# Fitting a nanobody to an HNH endonuclease family protein

This site on an HNH endonuclease family protein from Liquorilactobacillus hordei mixes oily phenylalanine and leucine side chains with charged and polar ones. A binder has to cover the nonpolar surface without leaving polar groups cut off from both water and bonding partners.

Target sequence: RKLIFFVRTAFGLILQSTTLSFSKKPNKDNLLSQYAIKKIGSFFNQQGYYPADASIEHIIPESNTPDITHSMGNLIMLEKKINDECKDLPYANKVALYENSNYAQVDKFLSQYPNFKKTDISKRTNFLAELYYNSILLPMFS

Starting nanobody: QVQLVESGGGLVQAGGSLRLSCAASGSIADADSAGWYRQAPGKQRELVAAIYLGGILDYADSVKGRFTLSRDNAKNTVYLQMNSLKPEDTAVYYCNVRKNANYWGQGTQVTVSS

Modelled complex:
Amino acid sequence: RKLIFFVRTAFGLILQSTTLSFSKKPNKDNLLSQYAIKKIGSFFNQQGYYPADASIEHIIPESNTPDITHSMGNLIMLEKKINDECKDLPYANKVALYENSNYAQVDKFLSQYPNFKKTDISKRTNFLAELYYNSILLPMFS
Amino acid sequence: QVQLVESGGGLVQAGGSLRLSCAASGSIADADSAGWYRQAPGKQRELVAAIYLGGILDYADSVKGRFTLSRDNAKNTVYLQMNSLKPEDTAVYYCNVRKNANYWGQGTQVTVSS
């Protein structure tokens, strides 16, 4: 039980967030990853709006085996309908579909990553973990 | 209810520096985000720099190492120090503060000549 408390420390929570993964296949992290990604997406929306038809999008199509494409940095909250249209398209082809999104994080993402690549995933994972812990989780305890 | 007044824009030669200021009429210490966006002619508005609740900084890749966002909560003011300016930085710069609502300034022009 002490281990659970240590996971909630500032460093432990940041580290755990950077290792979360999400896959269409059953995955022990799927519920936590989904929660985190939806909270992050909602953080950018006006008044924290939490959309009812949100889904988890893999920006770079996920691989068949566990790898970096399952990491938080490759995930974004997206409208279910748009996510279904994205399928396994390469990012260059998804840009036009993402432009139809009403989610503020998607618009911000397109601006920051006009040419998002697999090599960007680690950097984005670290940023999302820092944001999630410091801007979302910690203020909830205050 | 929060008013934002930008200052510090202008014309500068490439390689030069400018400091943008955004004075808020109310507290920004508890804002979800405070920072700067920019919009060049014919382009979409893009994030330049933001500070999020809890002190998390976010910079566009194109400005990292050259621009520094800072906040003075006592003065309810957000600053953007812009160094090593390039012609590509030419845009209208907008202050943004997000609390219960999304507040925008009217914008200040930054023009960087060759």

All structures and outcomes here come from comparing computed models, and none is measured. Numbering runs sequentially along each chain, without an antibody scheme. Each trial modifies the reference, meaning the best design so far.

## CDR2 and its neighbour CDR1

Trial 1 changes the binder's Gly54 to Ala and Asp58 to Glu, both in the CDR2 loop. Gly54 grazes target Asn134, while Asp58 forms a salt bridge with target Lys108, hydrogen-bonds to Gln112 and rests against Phe127. Given these replacements, the model expects greatly diminished binding. No reliable complex emerges, so contacts cannot explain the loss, and both are dropped.

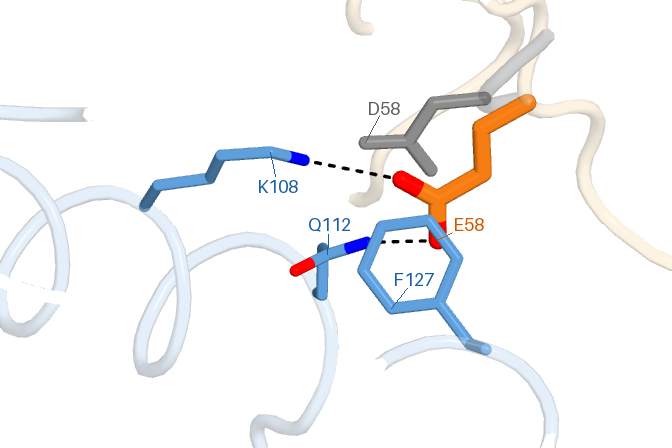
Asp58 to Glu, with the old side chain gray, the new one orange, and target Lys108, Gln112 and Phe127 blue. The close-ups each come from a single predicted structure, whose polar contacts are dashed; some don't hold up in repeat predictions, and the text doesn't count them.

Trial 2 pairs Asp58 to Glu with Asp32 to Val in CDR1, where the aspartate lies against target Phe43. Predicted binding increases, and this variant becomes the reference. Glu58 keeps its predecessor's partners, Val32 meets target Phe43 and Gln46, and the binder's framework gains contact with target Ser111. Valine plausibly suits an aromatic neighbour better than a carboxylate does. Since Glu58 is tolerated here, suspicion for trial 1 falls on Ala54.

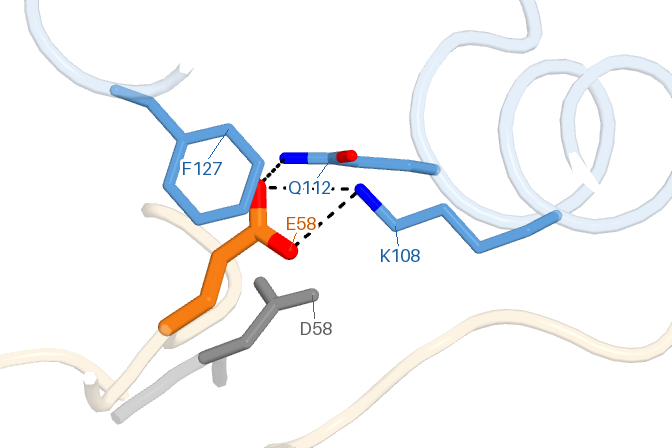
Asp58 to Glu beside target Lys108, Gln112 and Phe127.

Trial 3 changes Leu53 to Trp and Ile56 to Tyr in CDR2. Leu53 touches target Phe43 and hydrogen-bonds through its backbone to Ser135; Ile56 meets target Glu130 and Asn134. The modelled grip loosens sharply, and the reference stands. Trp53 adds target Pro139 and Tyr56 adds target Phe127 and Leu131, but framework Leu47 loses its backbone hydrogen bond with target Ser111. The larger rings may shift how the binder sits, despite touching more.

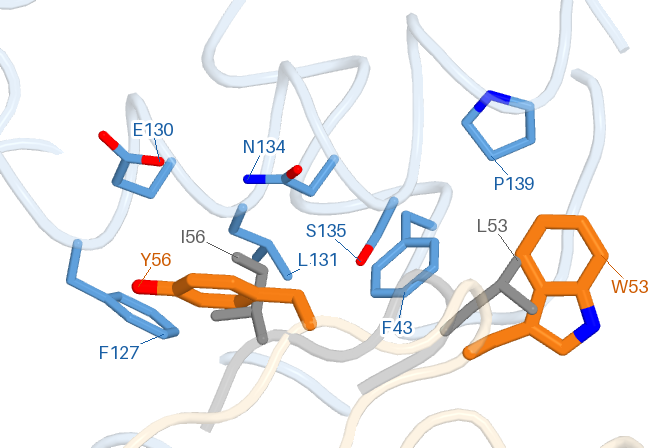
Leu53 to Trp and Ile56 to Tyr among target Phe43, Phe127, Leu131 and Pro139.

Trial 4 changes Val32 to Met and Gly54 to Tyr. The valine lies against target Phe43 and Gln46, and the glycine skims Asn134. The model expects much weaker binding, so neither is kept. It finds no dependable placement, perhaps because a ring cannot fit where glycine sits.

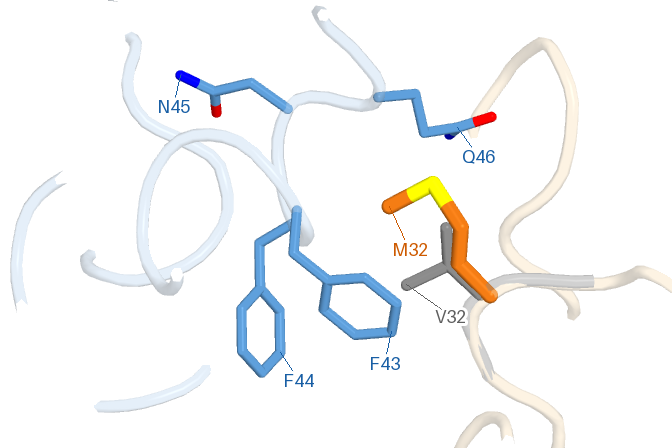
Val32 to Met, overlaid on the reference pose, near target Phe43, Phe44 and Gln46.

Trial 5 alters the same contacts with Val32 to Ile and Gly54 to Arg. Predicted binding decreases steeply, leaving the reference unchanged. The complex is again uncertain. Isoleucine is the milder replacement, which makes losing glycine the likelier cause.

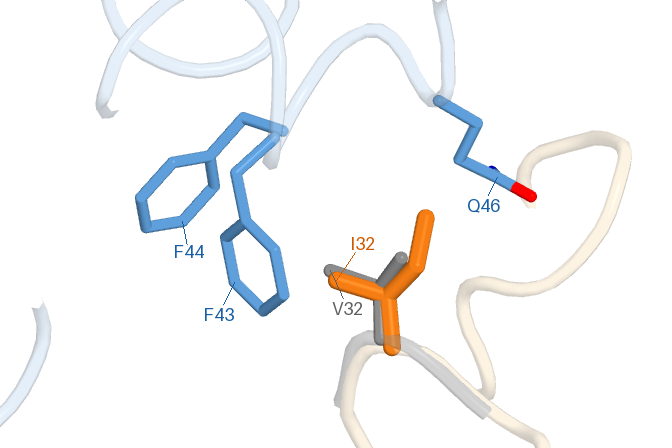
Val32 to Ile, overlaid on the reference pose, near target Phe43, Phe44 and Gln46.

## CDR2 and CDR3 along the target's helices

Trial 6 changes Leu53 to Met, beside target Phe43 and Ser135, and CDR3's Arg98 to Asp, where arginine leans on target Ala104. The computed grip loosens greatly, and both are discarded. Met53 preserves leucine's contacts, while Asp98 meets target Lys108, which loses its salt bridge to binder Glu58. Possibly the short carboxylate is a poor substitute for arginine's hydrocarbon stem.

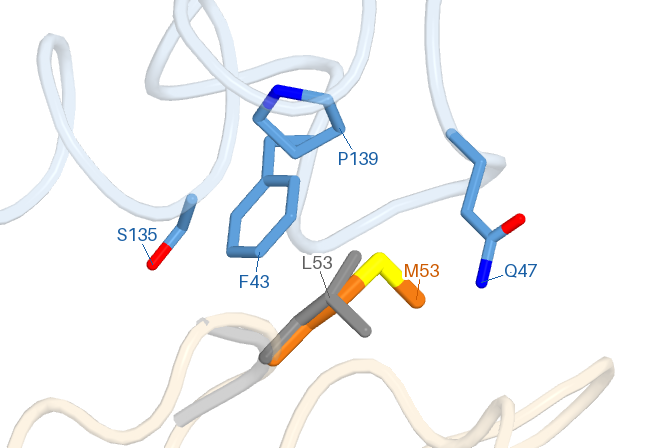
Leu53 to Met beside target Phe43, Gln47, Ser135 and Pro139.

Trial 7 combines Tyr52 to Leu with Arg98 to Ser. CDR2's Tyr52 nestles among target Phe44, Phe127 and Leu131 and hydrogen-bonds to Lys108; Arg98 touches target Ala104. Given this pair, expected binding is severely diminished, and the reference stays. There is no trustworthy complex to inspect, though both smaller side chains could leave nonpolar surface uncovered.

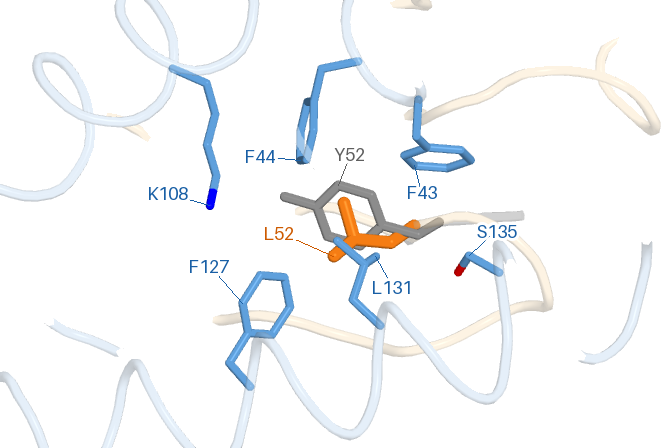
Tyr52 to Leu, overlaid on the reference pose, among target Phe44, Lys108, Phe127 and Leu131.

Trial 8 changes Ile56 to Thr and Asn102 to Gln. Ile56 contacts target Glu130 and Asn134, whereas CDR3's Asn102 has no consistent partner. Predicted binding increases, and both enter the reference. Thr56 fits against target Phe127, Glu130 and Leu131 and hydrogen-bonds to Asn134; Gln102 just reaches target Asp107. Threonine's methyl and hydroxyl seem suited to this boundary between oily and polar surface, although its contribution is not isolated.

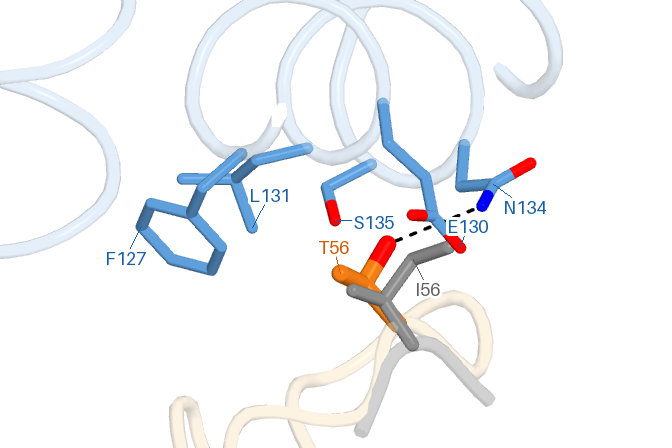
Ile56 to Thr beside target Phe127, Glu130, Leu131 and Asn134.

Trial 9 changes Tyr52 to Phe and Gly54 to Phe. Tyr52 now contacts target Phe43, Phe44, Phe127 and Leu131, and Gly54 brushes target Asn134 and Ser135. The modelled grip slackens drastically, so neither is retained. With no settled placement, losing the hydroxyl cannot be separated from crowding at position 54.

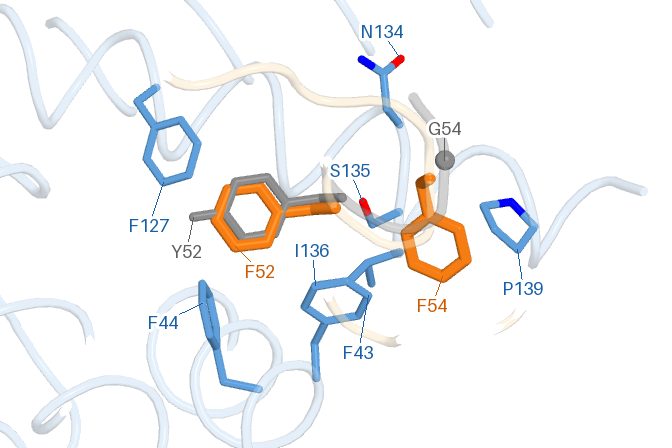
Tyr52 to Phe and Gly54 to Phe, overlaid on the reference pose, near target Phe43, Phe44, Phe127 and Asn134.

Trial 10 changes Gly54 to Ser, next to target Asn134 and Ser135, and Lys99 to His, where the CDR3 backbone hydrogen-bonds to target Gln46. The model expects far poorer binding, and the reference holds. No convincing complex forms. If even serine is unwelcome, the loop may need backbone angles that only glycine adopts easily, though His99 could also contribute.

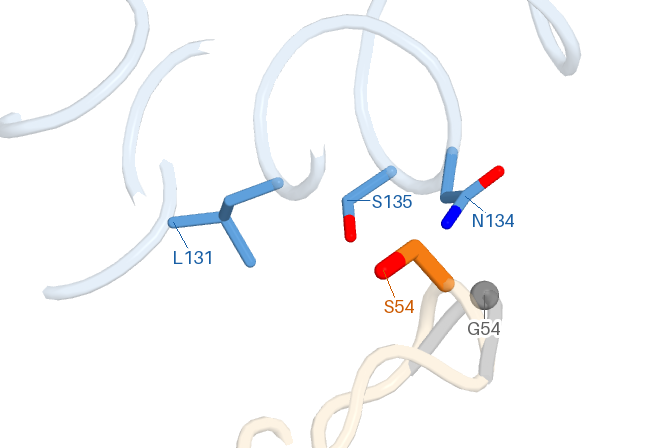
Gly54 to Ser, overlaid on the reference pose, near target Leu131, Asn134 and Ser135.

Trial 11 changes Arg98 to Leu and Ala101 to Gly in CDR3. Arg98 now forms a salt bridge with target Asp107, and Ala101 lightly touches target Gln46. Computed binding increases, making this the reference. Leu98 sits against target Phe44, Ala104 and Lys108, while Gly101 has no regular partner. Target Lys108 exchanges its salt bridge with binder Glu58 for a hydrogen bond with framework Tyr37. Better nonpolar packing may outweigh the lost charge pairs, and glycine may help the loop adjust.

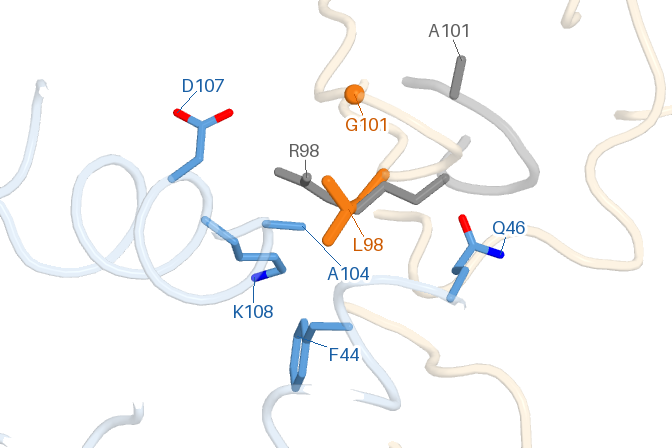
Arg98 to Leu and Ala101 to Gly near target Phe44, Gln46, Ala104, Asp107 and Lys108.

Trial 12 changes Tyr52 to Asn and Leu53 to Gly. Together the old residues cover target Phe43, Phe44, Phe127 and Leu131 and hydrogen-bond to Lys108 and Ser135. The predicted grip loosens greatly, and both are dropped. The binder has no clear seat, plausibly because so much of its nonpolar surface is gone.

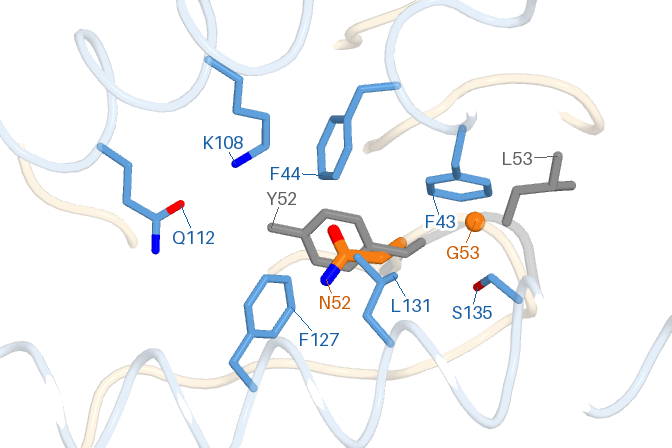
Tyr52 to Asn and Leu53 to Gly, overlaid on the reference pose, among target Phe43, Phe44, Phe127 and Leu131.

## The polar borders of the site

Trial 13 changes Thr56 to Ile and Asn100 to Asp. Thr56 touches target Phe127, Glu130 and Leu131 and hydrogen-bonds to Asn134; CDR3's Asn100 bonds through its backbone to target Gln46. Given these replacements, the model expects much diminished binding, so the reference remains. Ile56 touches only target Glu130 and Asn134, without the hydrogen bond, and binder positions 30 and 100 both lose their bonds to target Gln46. Either replacement could be responsible.

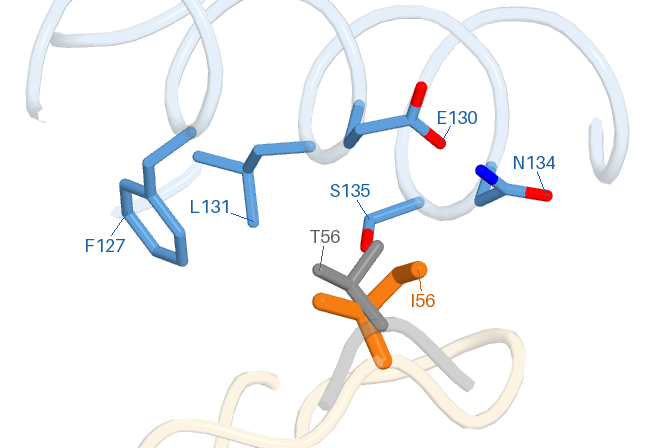
Thr56 to Ile beside target Phe127, Glu130, Leu131 and Asn134.

Trial 14 changes Asp30 to Lys, where CDR1's backbone bonds to target Gln46, and Gly54 to Arg, beside target Asn134 and Ser135. Predicted binding decreases heavily, and neither is kept. The placement is unresolved, as with every earlier replacement of Gly54, which suggests a shared cause without clearing Lys30.

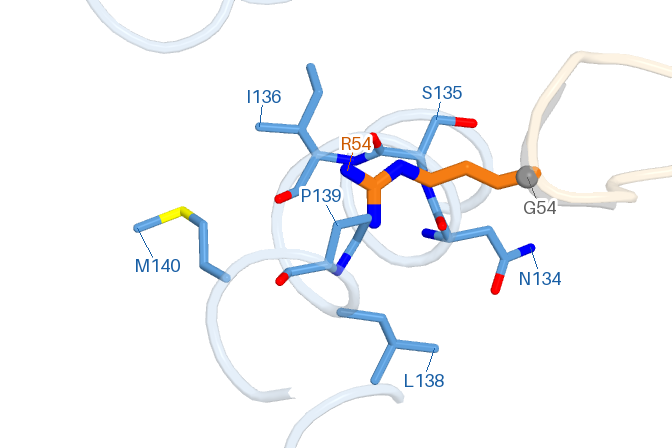
Gly54 to Arg, overlaid on the reference pose, near target Asn134, Ser135 and Pro139.

Trial 15 changes Ser33 to Asp and Glu58 to Arg. CDR1's Ser33 grazes target Lys108, while Glu58 hydrogen-bonds to target Gln112 and rests on Phe127. The modelled grip becomes far looser, and the reference stands. No reliable contacts emerge, but arginine might be repelled by target Lys108 and Lys123.

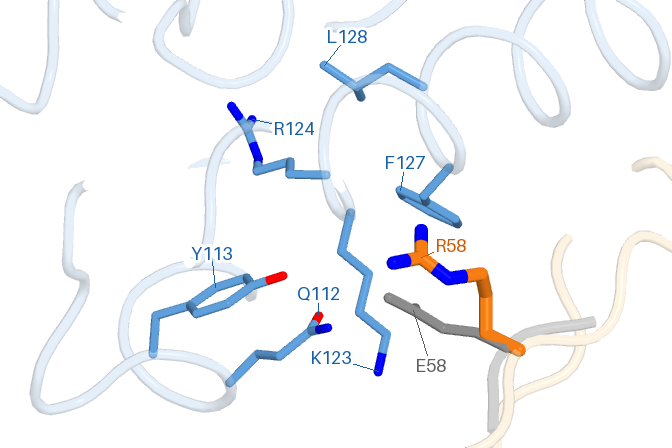
Glu58 to Arg, overlaid on the reference pose, near target Gln112, Lys123, Arg124 and Phe127.

Trial 16 combines Gly54 to Ser, by target Asn134 and Ser135, with Glu58 to Arg, by target Gln112 and Phe127. The model expects greatly weakened binding, and both are discarded. The complex is uncertain, and since each replacement has appeared in another unfavourable pair, neither can be singled out.

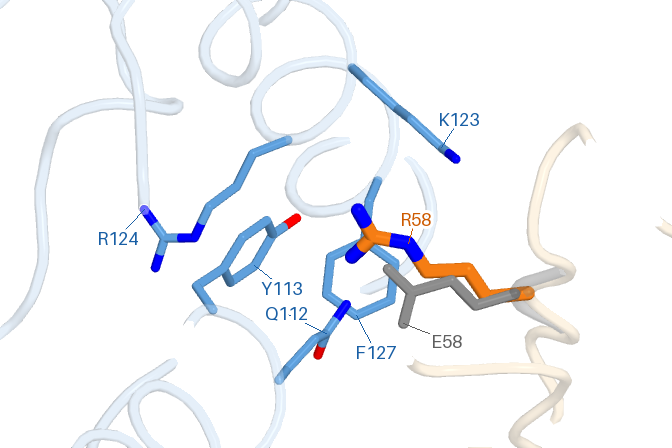
Glu58 to Arg, overlaid on the reference pose, beside target Gln112, Tyr113, Lys123 and Phe127.

## The whole interface

The best design comes from trial 11 and carries Val32, Thr56, Glu58, Leu98, Gly101 and Gln102. Its predicted binding is far better than the start's, with a confidently modelled interface.

Final nanobody: QVQLVESGGGLVQAGGSLRLSCAASGSIADAVSAGWYRQAPGKQRELVAAIYLGGTLEYADSVKGRFTLSRDNAKNTVYLQMNSLKPEDTAVYYCNVLKNGQYWGQGTQVTVSS

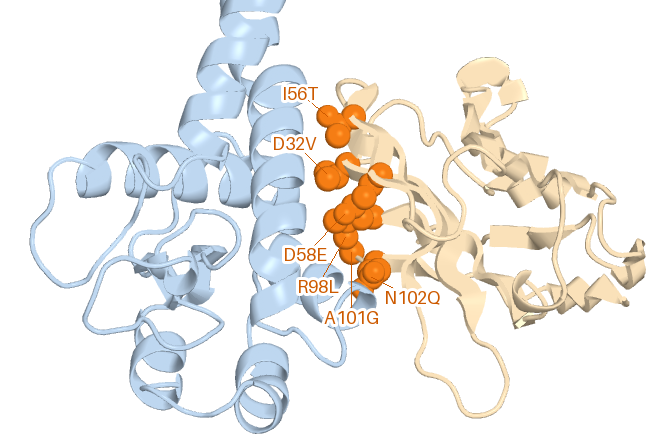
The final complex, with the target pale blue, the binder pale orange and side chains that differ from the start as orange spheres.

The predictions favour nonpolar cover from binder Val32, Tyr52, Leu53 and Leu98 over target Phe43, Phe44, Ala104, Phe127 and Leu131. Around this core they favour hydrogen bonds: Thr56 to target Asn134, Glu58 to target Gln112, Gln102 to target Asp107 and Ser111, and the backbone at positions 30 and 100 to target Gln46. The framework participates too, with Tyr37 bonding to target Lys108 and Asp61 pairing with target Lys123.

Because replacements always come in pairs, preferences at single positions remain inferences. On that footing, the predictions favour keeping glycine at binder position 54, tyrosine at 52, a small polar side chain at 56 and an acid at 58. They argue against bulky rings at 53 and 56 together, short polar residues at 98, and positive charge at 58.